Mutating a minibinder against Borrelia HPr

The target is the phosphocarrier protein HPr from Borrelia.

Target sequence: MQTTIEITNKEGLHARPSSMISELANKYSCCNIKLITEDGREADAKSTVEIMILGILYKEKITIVANGKDEIEIIDELKKLIQSNFKKEIQK

Starting minibinder sequence: NLSAYDGLKVFLFIMDYGGEFLRKGMRESIIKQGIDYKNMSVDDLAVIAFRIKEDLMKNSPDFPEFIKDLKEYFKENGMDYDAFMKEVEASQ

Folding the sequences together gives this model.
């Protein structure tokens, strides 16, 4: 399962957003999750370091690819996290 | 024996301190030089992040403040700044 989303927080994927993505992704042990840049560079979404190295900036797009048992759920959760501009007051 | 510094902490500090400007510089250097970041240690990546910061800003009035804050971060975390700088120098 995959989706493409625009990064709308003005600081891009600096340390805090990157760690929030990897923390969320690490909750899904049965999924392989990766982030892919428009130019085809890839990061394991469970690795804060790999995410930061992508150098994702404001208004840039990433593709989230998840394969595994809960692939729909993690895609939805990551979309919500990014669309909220990495706010923690969420969810359900 | 323990490492003289925690490469992950150093990497995250430098990348977050450098903000959007450093993240862009890092990804441009990775692309241009073909840096195989997935097969590098986090210590090596911290050294690369420092060198990119240095190249971009060593003549900026903000660079001495970065060095001062980096030294203070090492001290606060019980890390050996001189050992890190030896790795930086050896990477040239």
């Amino acid at each position: 399962m995959q989706t493409t989303i625009e990064i709308t927080n003005k600081e891009g994927l600096h340390a805090r957003p990157s760690s929030m993505i990897s923390e969320l992704a690490n909750k899904y042990s049965c999924c392989n999750i990766k982030l892919i840049t428009e130019d085809g560079r890839e990061a394991d979404a469970k690795s804060t370091v790999e995410i930061m190295i992508l150098g994702i900036l404001y208004k840039e797009k990433i593709t989230i690819v998840a394969n595994g048992k809960d692939e729909i759920e993690i895609i939805d959760e990551l979309k919500k996290l990014i669309q909220s501009n990495f706010k923690k007051e969420i969810q359900k | 024996n323990l490492s003289a510094y925690d490469g992950l902490k150093v990497f995250l500090f430098i990348m977050d301190y450098g903000g959007e400007f450093l993240r862009k510089g890092m990804r441009e250097s990775i692309i241009k030089q073909g840096i195989d970041y997935k097969n590098m240690s986090v210590d090596d990546l911290a050294v690369i992040a420092f060198r990119i910061k240095e190249d971009l800003m060593k003549n900026s009035p903000d660079f001495p403040e970065f060095i001062k804050d980096l030294k203070e971060y090492f001290k606060e975390n019980g890390m050996d700044y001189d050992a890190f700088m030896k790795e930086v120098e050896a990477s040239q």

All structures and binding effects here are computational predictions, and none has been tested by experiment.

True or false: a mutant carrying R27→Y and K38→M binds about as well as the starting design? False; it is predicted to bind far worse. R27, on the binder's second helix, forms a salt bridge with target E60, hydrogen bonds to the backbone of target G55, and lies against target R41, L54 and L57. K38, in a binder loop, pairs with target E50. The mutant has no reliably modeled binding position. Removing both positive charges from their acidic partners is a plausible cause, though neither mutation can be blamed alone. The starting sequence remains the working design.

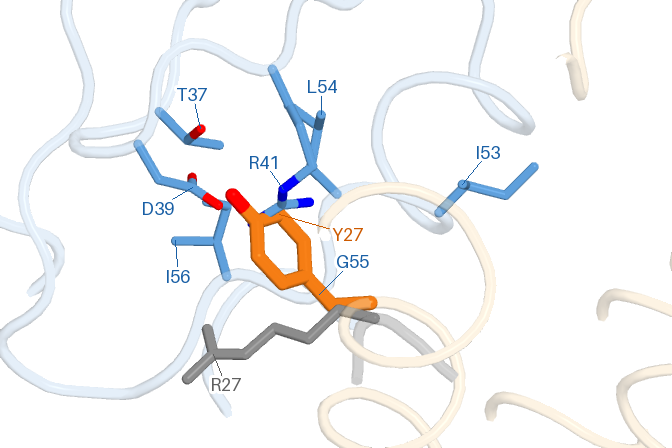
R27→Y, with the mutant laid onto the earlier pose, showing the old side chain in gray, the new one in orange, and target residues including R41, L54 and G55 in blue. These views use one predicted model apiece and draw its polar contacts as dashes; a bond that most other predictions lack is treated as absent in the text.

Would you keep or drop a mutant with L8→E and Y81→F? Keep it; predicted binding improves. On the binder's first helix, L8 only grazes target V49, whereas E8 rests against it, perhaps using its carbon stem while the charged tip stays in water. Position 81, on the fifth helix, makes no lasting target contact with either side chain. Elsewhere, binder L12 and V42 gain contacts with target T48 and V49, respectively, while binder K38 loses its packing against target E50. The credit cannot be divided, and both mutations enter the working design.

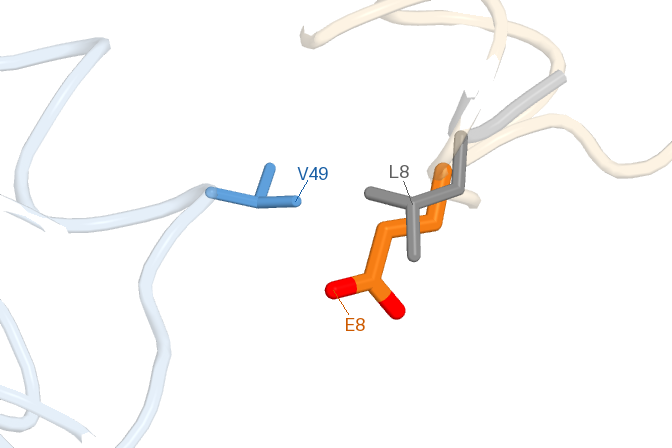
L8→E beside target V49.

Is D43→T affinity-enhancing, affinity-reducing or neutral? Neutral, by prediction. Neither aspartate nor threonine at this position on the binder's third helix keeps in touch with the target, which fits the lack of an effect. The working design retains D43.

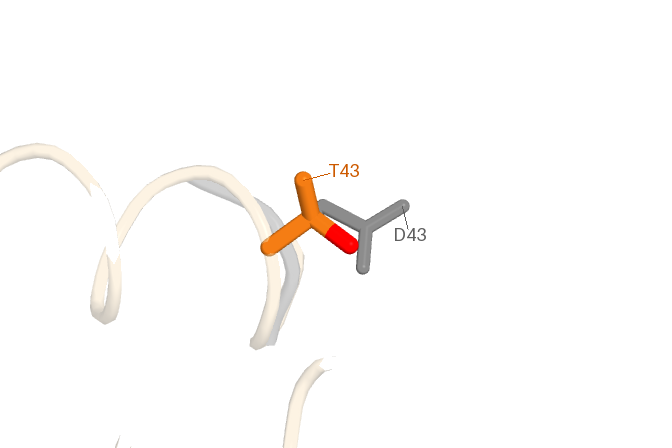
D43→T, with no target residue near enough to draw.

What do R23→Y and Y37→K together do to affinity? Predicted affinity decreases. On the second helix, R23 hydrogen bonds to the backbone of target E11 and leans on target H14. Y23 instead bonds to the backbones of target L13 and I56 and covers a wider patch, including H14, M52 and L57. In the binder's loop, however, Y37 supplies a hydrogen bond to the backbone of target E42 and packing against target I53, and K37 supplies neither. That loss may outweigh the gains, or Y23 may itself disturb the fit. Neither mutation is kept.

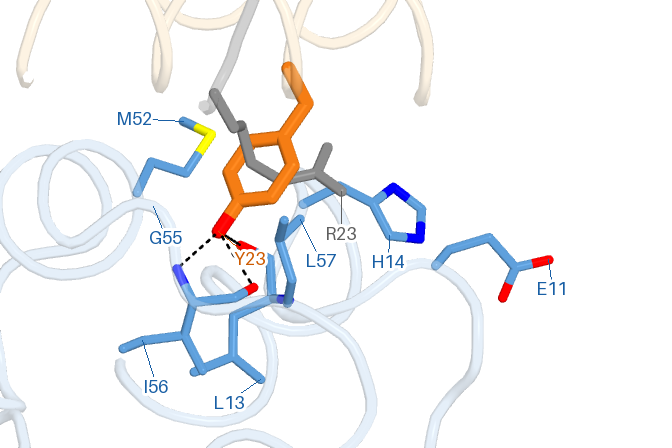
R23→Y among target E11, L13, H14, M52, I56 and L57.

Would F21→M tighten or loosen the grip on the target? Likely neither; computed binding is about the same. Although position 21 belongs to the binder's second helix, neither phenylalanine nor methionine there steadily touches HPr. Binder R23 picks up a contact with target G55 without evident benefit, and F21 stays.

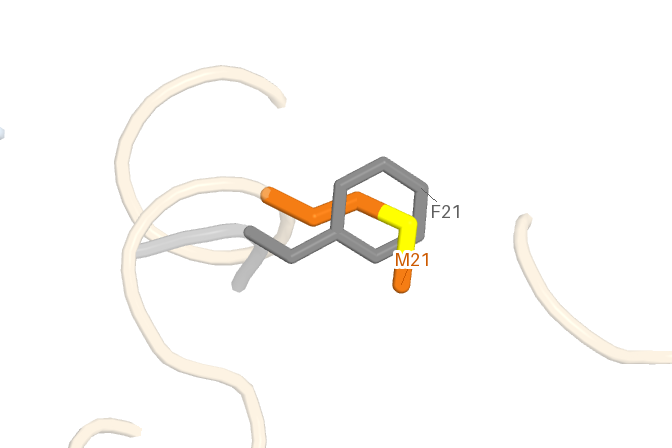
F21→M, with no target residue close enough to show.

Suppose someone claims that F11→P with E20→D leaves binding about equal. Is that true? No; the mutant is predicted to bind worse. F11, on the first helix, covers the hydrophobic target residues V49, M52 and I53, while P11 holds on to none of them. Proline also lacks the backbone NH that a helix uses for hydrogen bonding. On the second helix, E20 lies against target L57, but the shorter D20 only brushes it and target K10 and E11. Either mutation could be costly, and both are discarded.

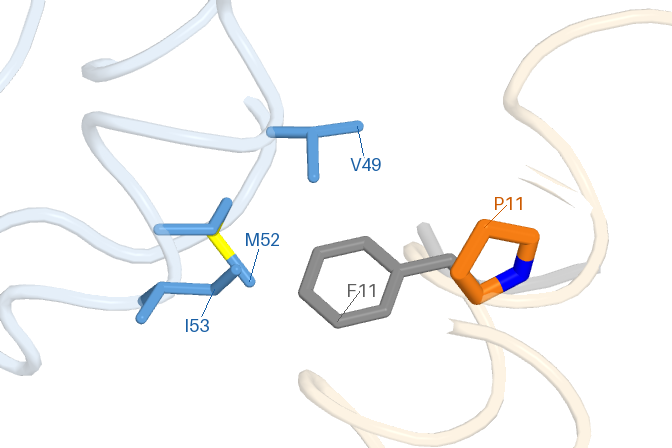
F11→P facing target V49, M52 and I53.

Should F11→Q be kept or dropped? Keep it; predicted binding improves greatly. Glutamine touches only target V49, giving up the ring's contacts with M52 and I53. Its neighbors gain, though: binder L12 now reaches target V49 and M52, and binder D16 also reaches M52. A reasonable inference is that a slimmer, flexible side chain lets the first helix settle better. The proline mutant shares some of these gains yet fares worse, so making room may help only if the helix and the other contacts are preserved. Q11 joins E8 and F81 in the working design.

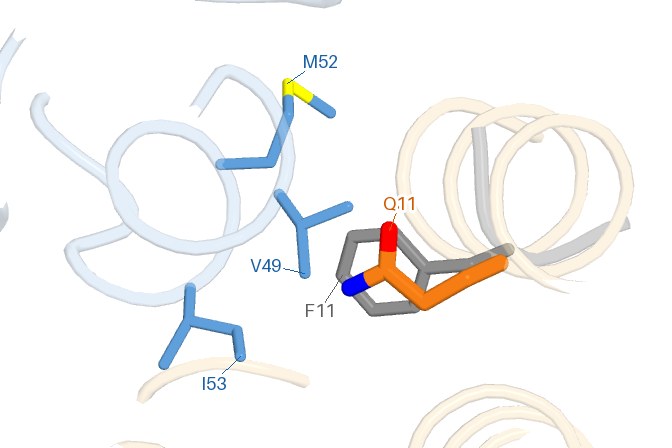
F11→Q facing target V49, M52 and I53.

How would you classify Y5→E with Q11→F: enhancing, reducing or neutral? Strongly affinity-reducing, according to the prediction. Position 5, in a binder loop, has no stable target contact before or after. F11 recovers target M52 and I53, but binder L12 loses target V49 and M52, and binder D16 loses a hydrogen bond to the backbone of target A15. The ring seems to gain its contacts at its neighbors' expense, although Y5→E may contribute to the decline. The working design is unchanged.

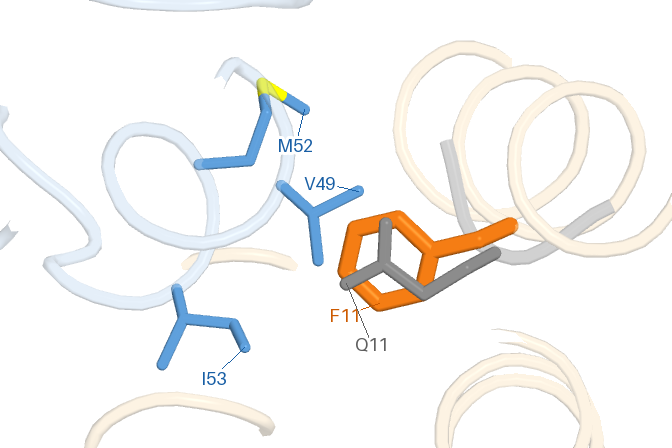
Q11→F beside target V49, M52 and I53.

What is the effect of D43→T now that the working design carries Q11? Computed affinity decreases sharply. As before, neither side chain at this third-helix position engages the target, so the contacts do not explain the result. A mutation that looks neutral in one sequence need not be neutral in a close relative. D43 is retained.

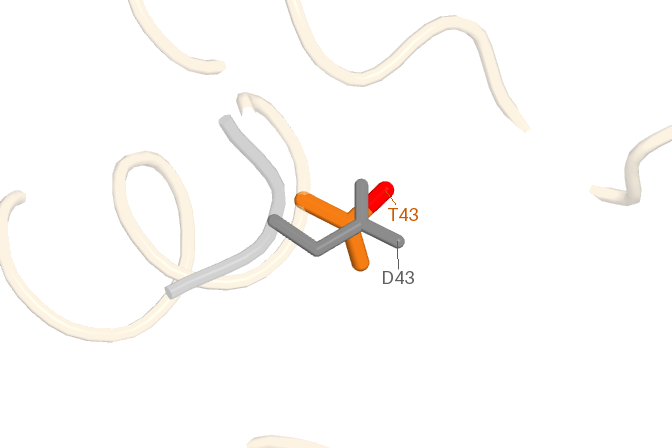
D43→T, with no target residue within drawing range.

Would L22→K together with F50→Y tighten or loosen the grip? It is predicted to loosen it greatly. Neither L22, on the binder's second helix, nor F50, on its third, steadily contacts HPr, yet the mutant cannot be placed on the target with confidence. These hydrophobic residues may support the binder's own fold, where a charge or an added hydroxyl could be disruptive. Both mutations are dropped.

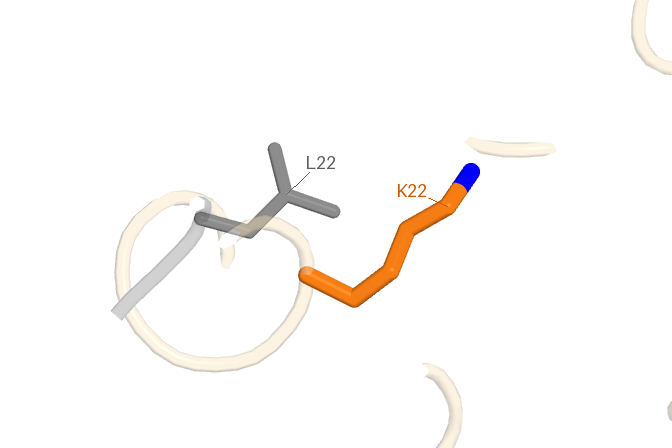
L22→K, with no target residue near enough to appear.

True or false: the D16→I mutant and the working design bind about equally? False; the mutant's modeled binding is far worse. D16, on the first helix, hydrogen bonds to the backbone of target A15 and sits against both A15 and M52. An isoleucine side chain cannot form that bond, and I16 makes no lasting target contact. The binder shifts, bringing its V10 and F13 onto target V49, while its E8 and Q11 leave V49 and its L12 leaves target T48. This suggests that the aspartate helps hold the helix in register, and it stays.

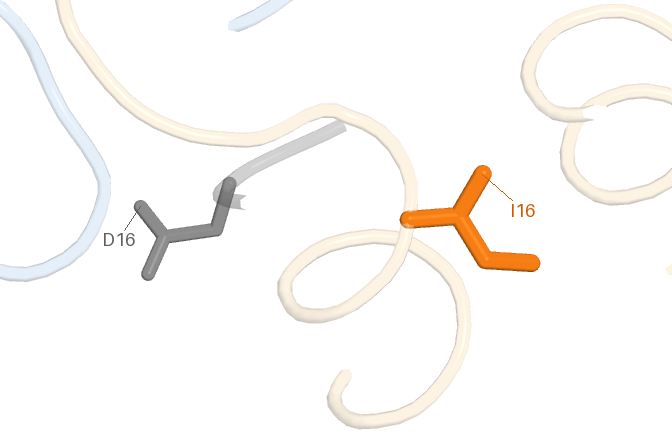
D16→I, with the old binder laid onto the new pose and no target residue close enough to draw.

Would you keep a mutant combining Q11→F and F50→Y, or drop it? Drop it; predicted binding suffers badly. Binder position 50 stays off the target with either ring. F11 again spreads from target V49 onto M52 and I53, while binder L12 loses V49 and M52. Binder D16 trades its contact with target M52 for a hydrogen bond to target H14. The pattern resembles the previous return to phenylalanine, though the share due to F50→Y is unknown.

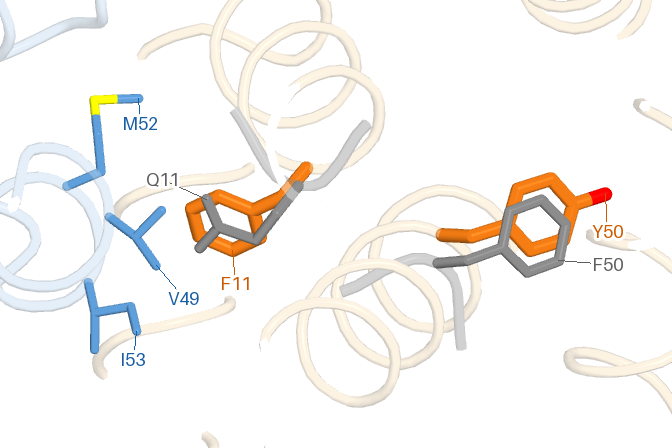
Q11→F and F50→Y, shown with target V49, M52 and I53.

Does E28→D count as enhancing, reducing or neutral? It is predicted to be neutral. This second-helix position adjoins binder R27 but makes no persistent target contact with either residue. Shortening the side chain while preserving its charge appears to matter little here. The working design keeps E28.

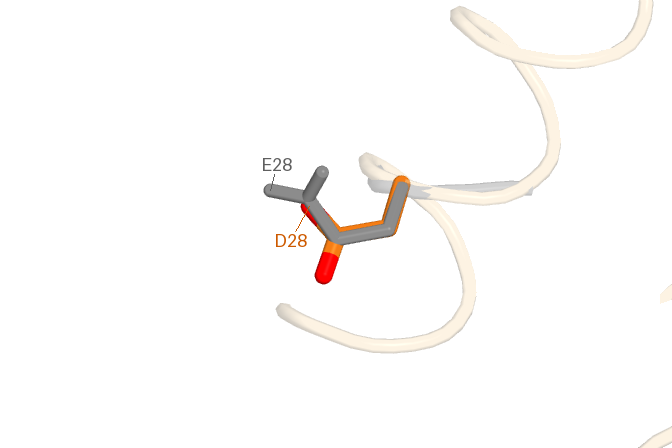
E28→D, with no target residue close enough to include.

How does affinity respond to Q11→F paired with Y73→L? Predicted affinity falls steeply. Position 73, on the binder's fourth helix, has no regular contact with HPr in either form. F11 once more adds target M52 and I53, and binder D16 loses M52, but this time binder L12 keeps its contacts. Displacement of L12 therefore cannot be the whole explanation. Each return to phenylalanine costs D16 a contact, although each also brings a second mutation that could matter. Neither change is adopted.

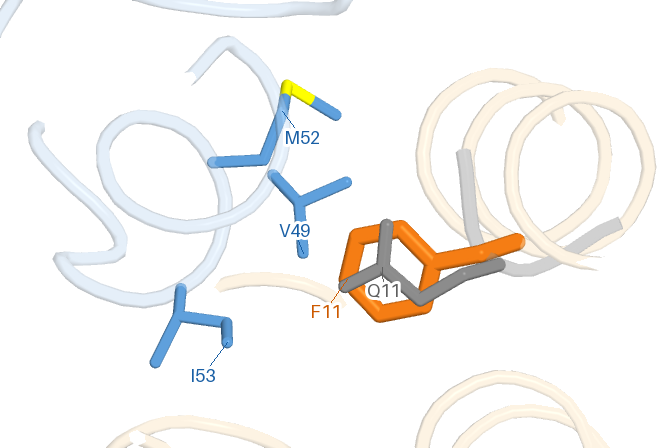
Q11→F next to target V49, M52 and I53.

Would L22→K alone tighten or loosen the grip? Loosen it, and by a large predicted margin. Neither leucine nor lysine at this second-helix site steadily touches the target, so the interface contacts offer no explanation. Lysine may upset the hydrophobic packing that positions the binder's helices. The result does show that this mutation can do its damage without F50→Y. L22 remains.

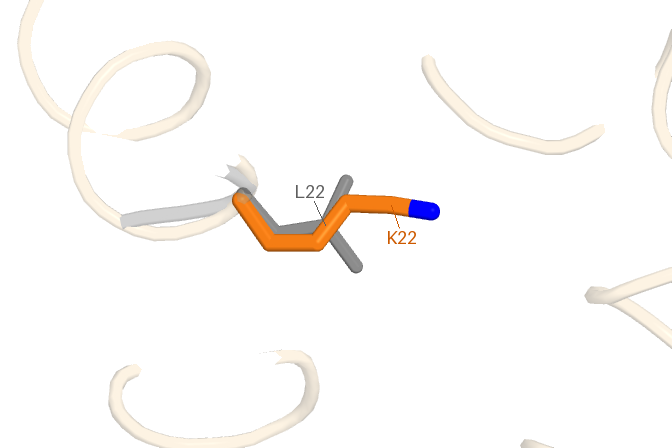
L22→K, with no target residue near enough to be drawn.

Is it true that the K24→H mutant binds about as well as the working design? No; it is expected to bind far worse. From the binder's second helix, both lysine and histidine touch target L57, and the only contact lost is between binder R27 and target R41. Lysine's flexibility or more dependable positive charge may matter, but the contacts hardly account for so large an effect. K24 is kept.

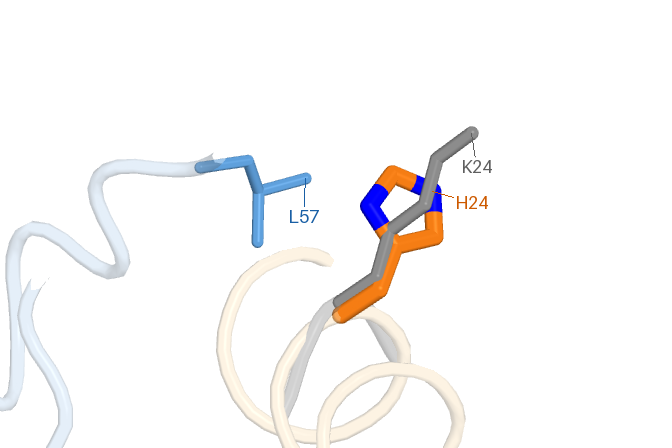
K24→H beside target L57.

Would you keep or drop E8→M? Drop it; computed binding suffers greatly. On the first helix, E8 rests on target V49, whereas M8 scarcely reaches it, and binder D16 also loses target M52. Methionine thus resembles the original leucine: both are hydrophobic, yet neither makes good contact with the valine. Perhaps this site is partly exposed to water and better suited to a charged tip. E8 stays.

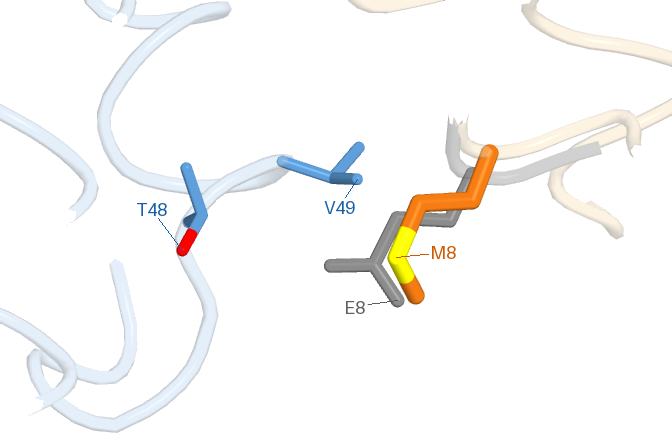
E8→M near target T48 and V49.

The best design overall carries L8→E, F11→Q and Y81→F. It is predicted to bind far better than the starting design, and its interface is modeled with confidence.

Final minibinder sequence: NLSAYDGEKVQLFIMDYGGEFLRKGMRESIIKQGIDYKNMSVDDLAVIAFRIKEDLMKNSPDFPEFIKDLKEYFKENGMDFDAFMKEVEASQ

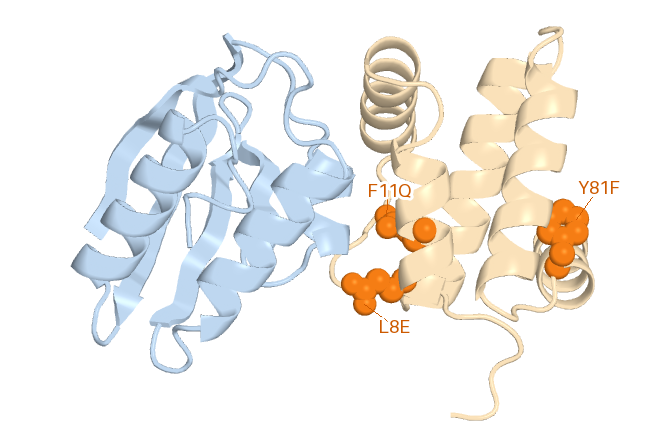
The final complex, with the target in pale blue, the binder in pale orange, and the side chains changed by L8→E, F11→Q and Y81→F as orange spheres.

What, then, does this target want from a binder? The predictions favor a first helix that shares the target's helical patch of T48, V49, M52 and I53 among several side chains. Binder L12 and M15 supply hydrophobic packing, the polar E8 and Q11 rest on target V49, and D16 offers a short hydrogen-bonding side chain to the backbone of target A15. The evidence from single mutations is clearest for glutamine over phenylalanine at binder position 11, glutamate over methionine at 8, and aspartate over isoleucine at 16.

Beyond that helix, the predictions favor keeping long, positively charged binder residues: R23 at target E11 and H14, K24 at target L57, R27 at target G55 and E60, and K38 at target E50. Binder Y37 provides both a ring for target I53 and a hydrogen bond to the backbone of target E42, while binder E20 reaches target L57. Apart from K24, these are mutated only in pairs, so their individual importance is less certain. Binder I30 and L45 on target I53, and binder I31 on target R41, complete the modeled interface but are untested.

The predictions argue against a bulky ring or, less certainly, a proline at binder position 11, and against assuming that a hydrophobic patch always prefers a more hydrophobic partner. They also discourage lysine at binder position 22, histidine at 24 and, once Q11 is present, threonine at 43. A residue that makes no contact with the target is not necessarily free to change.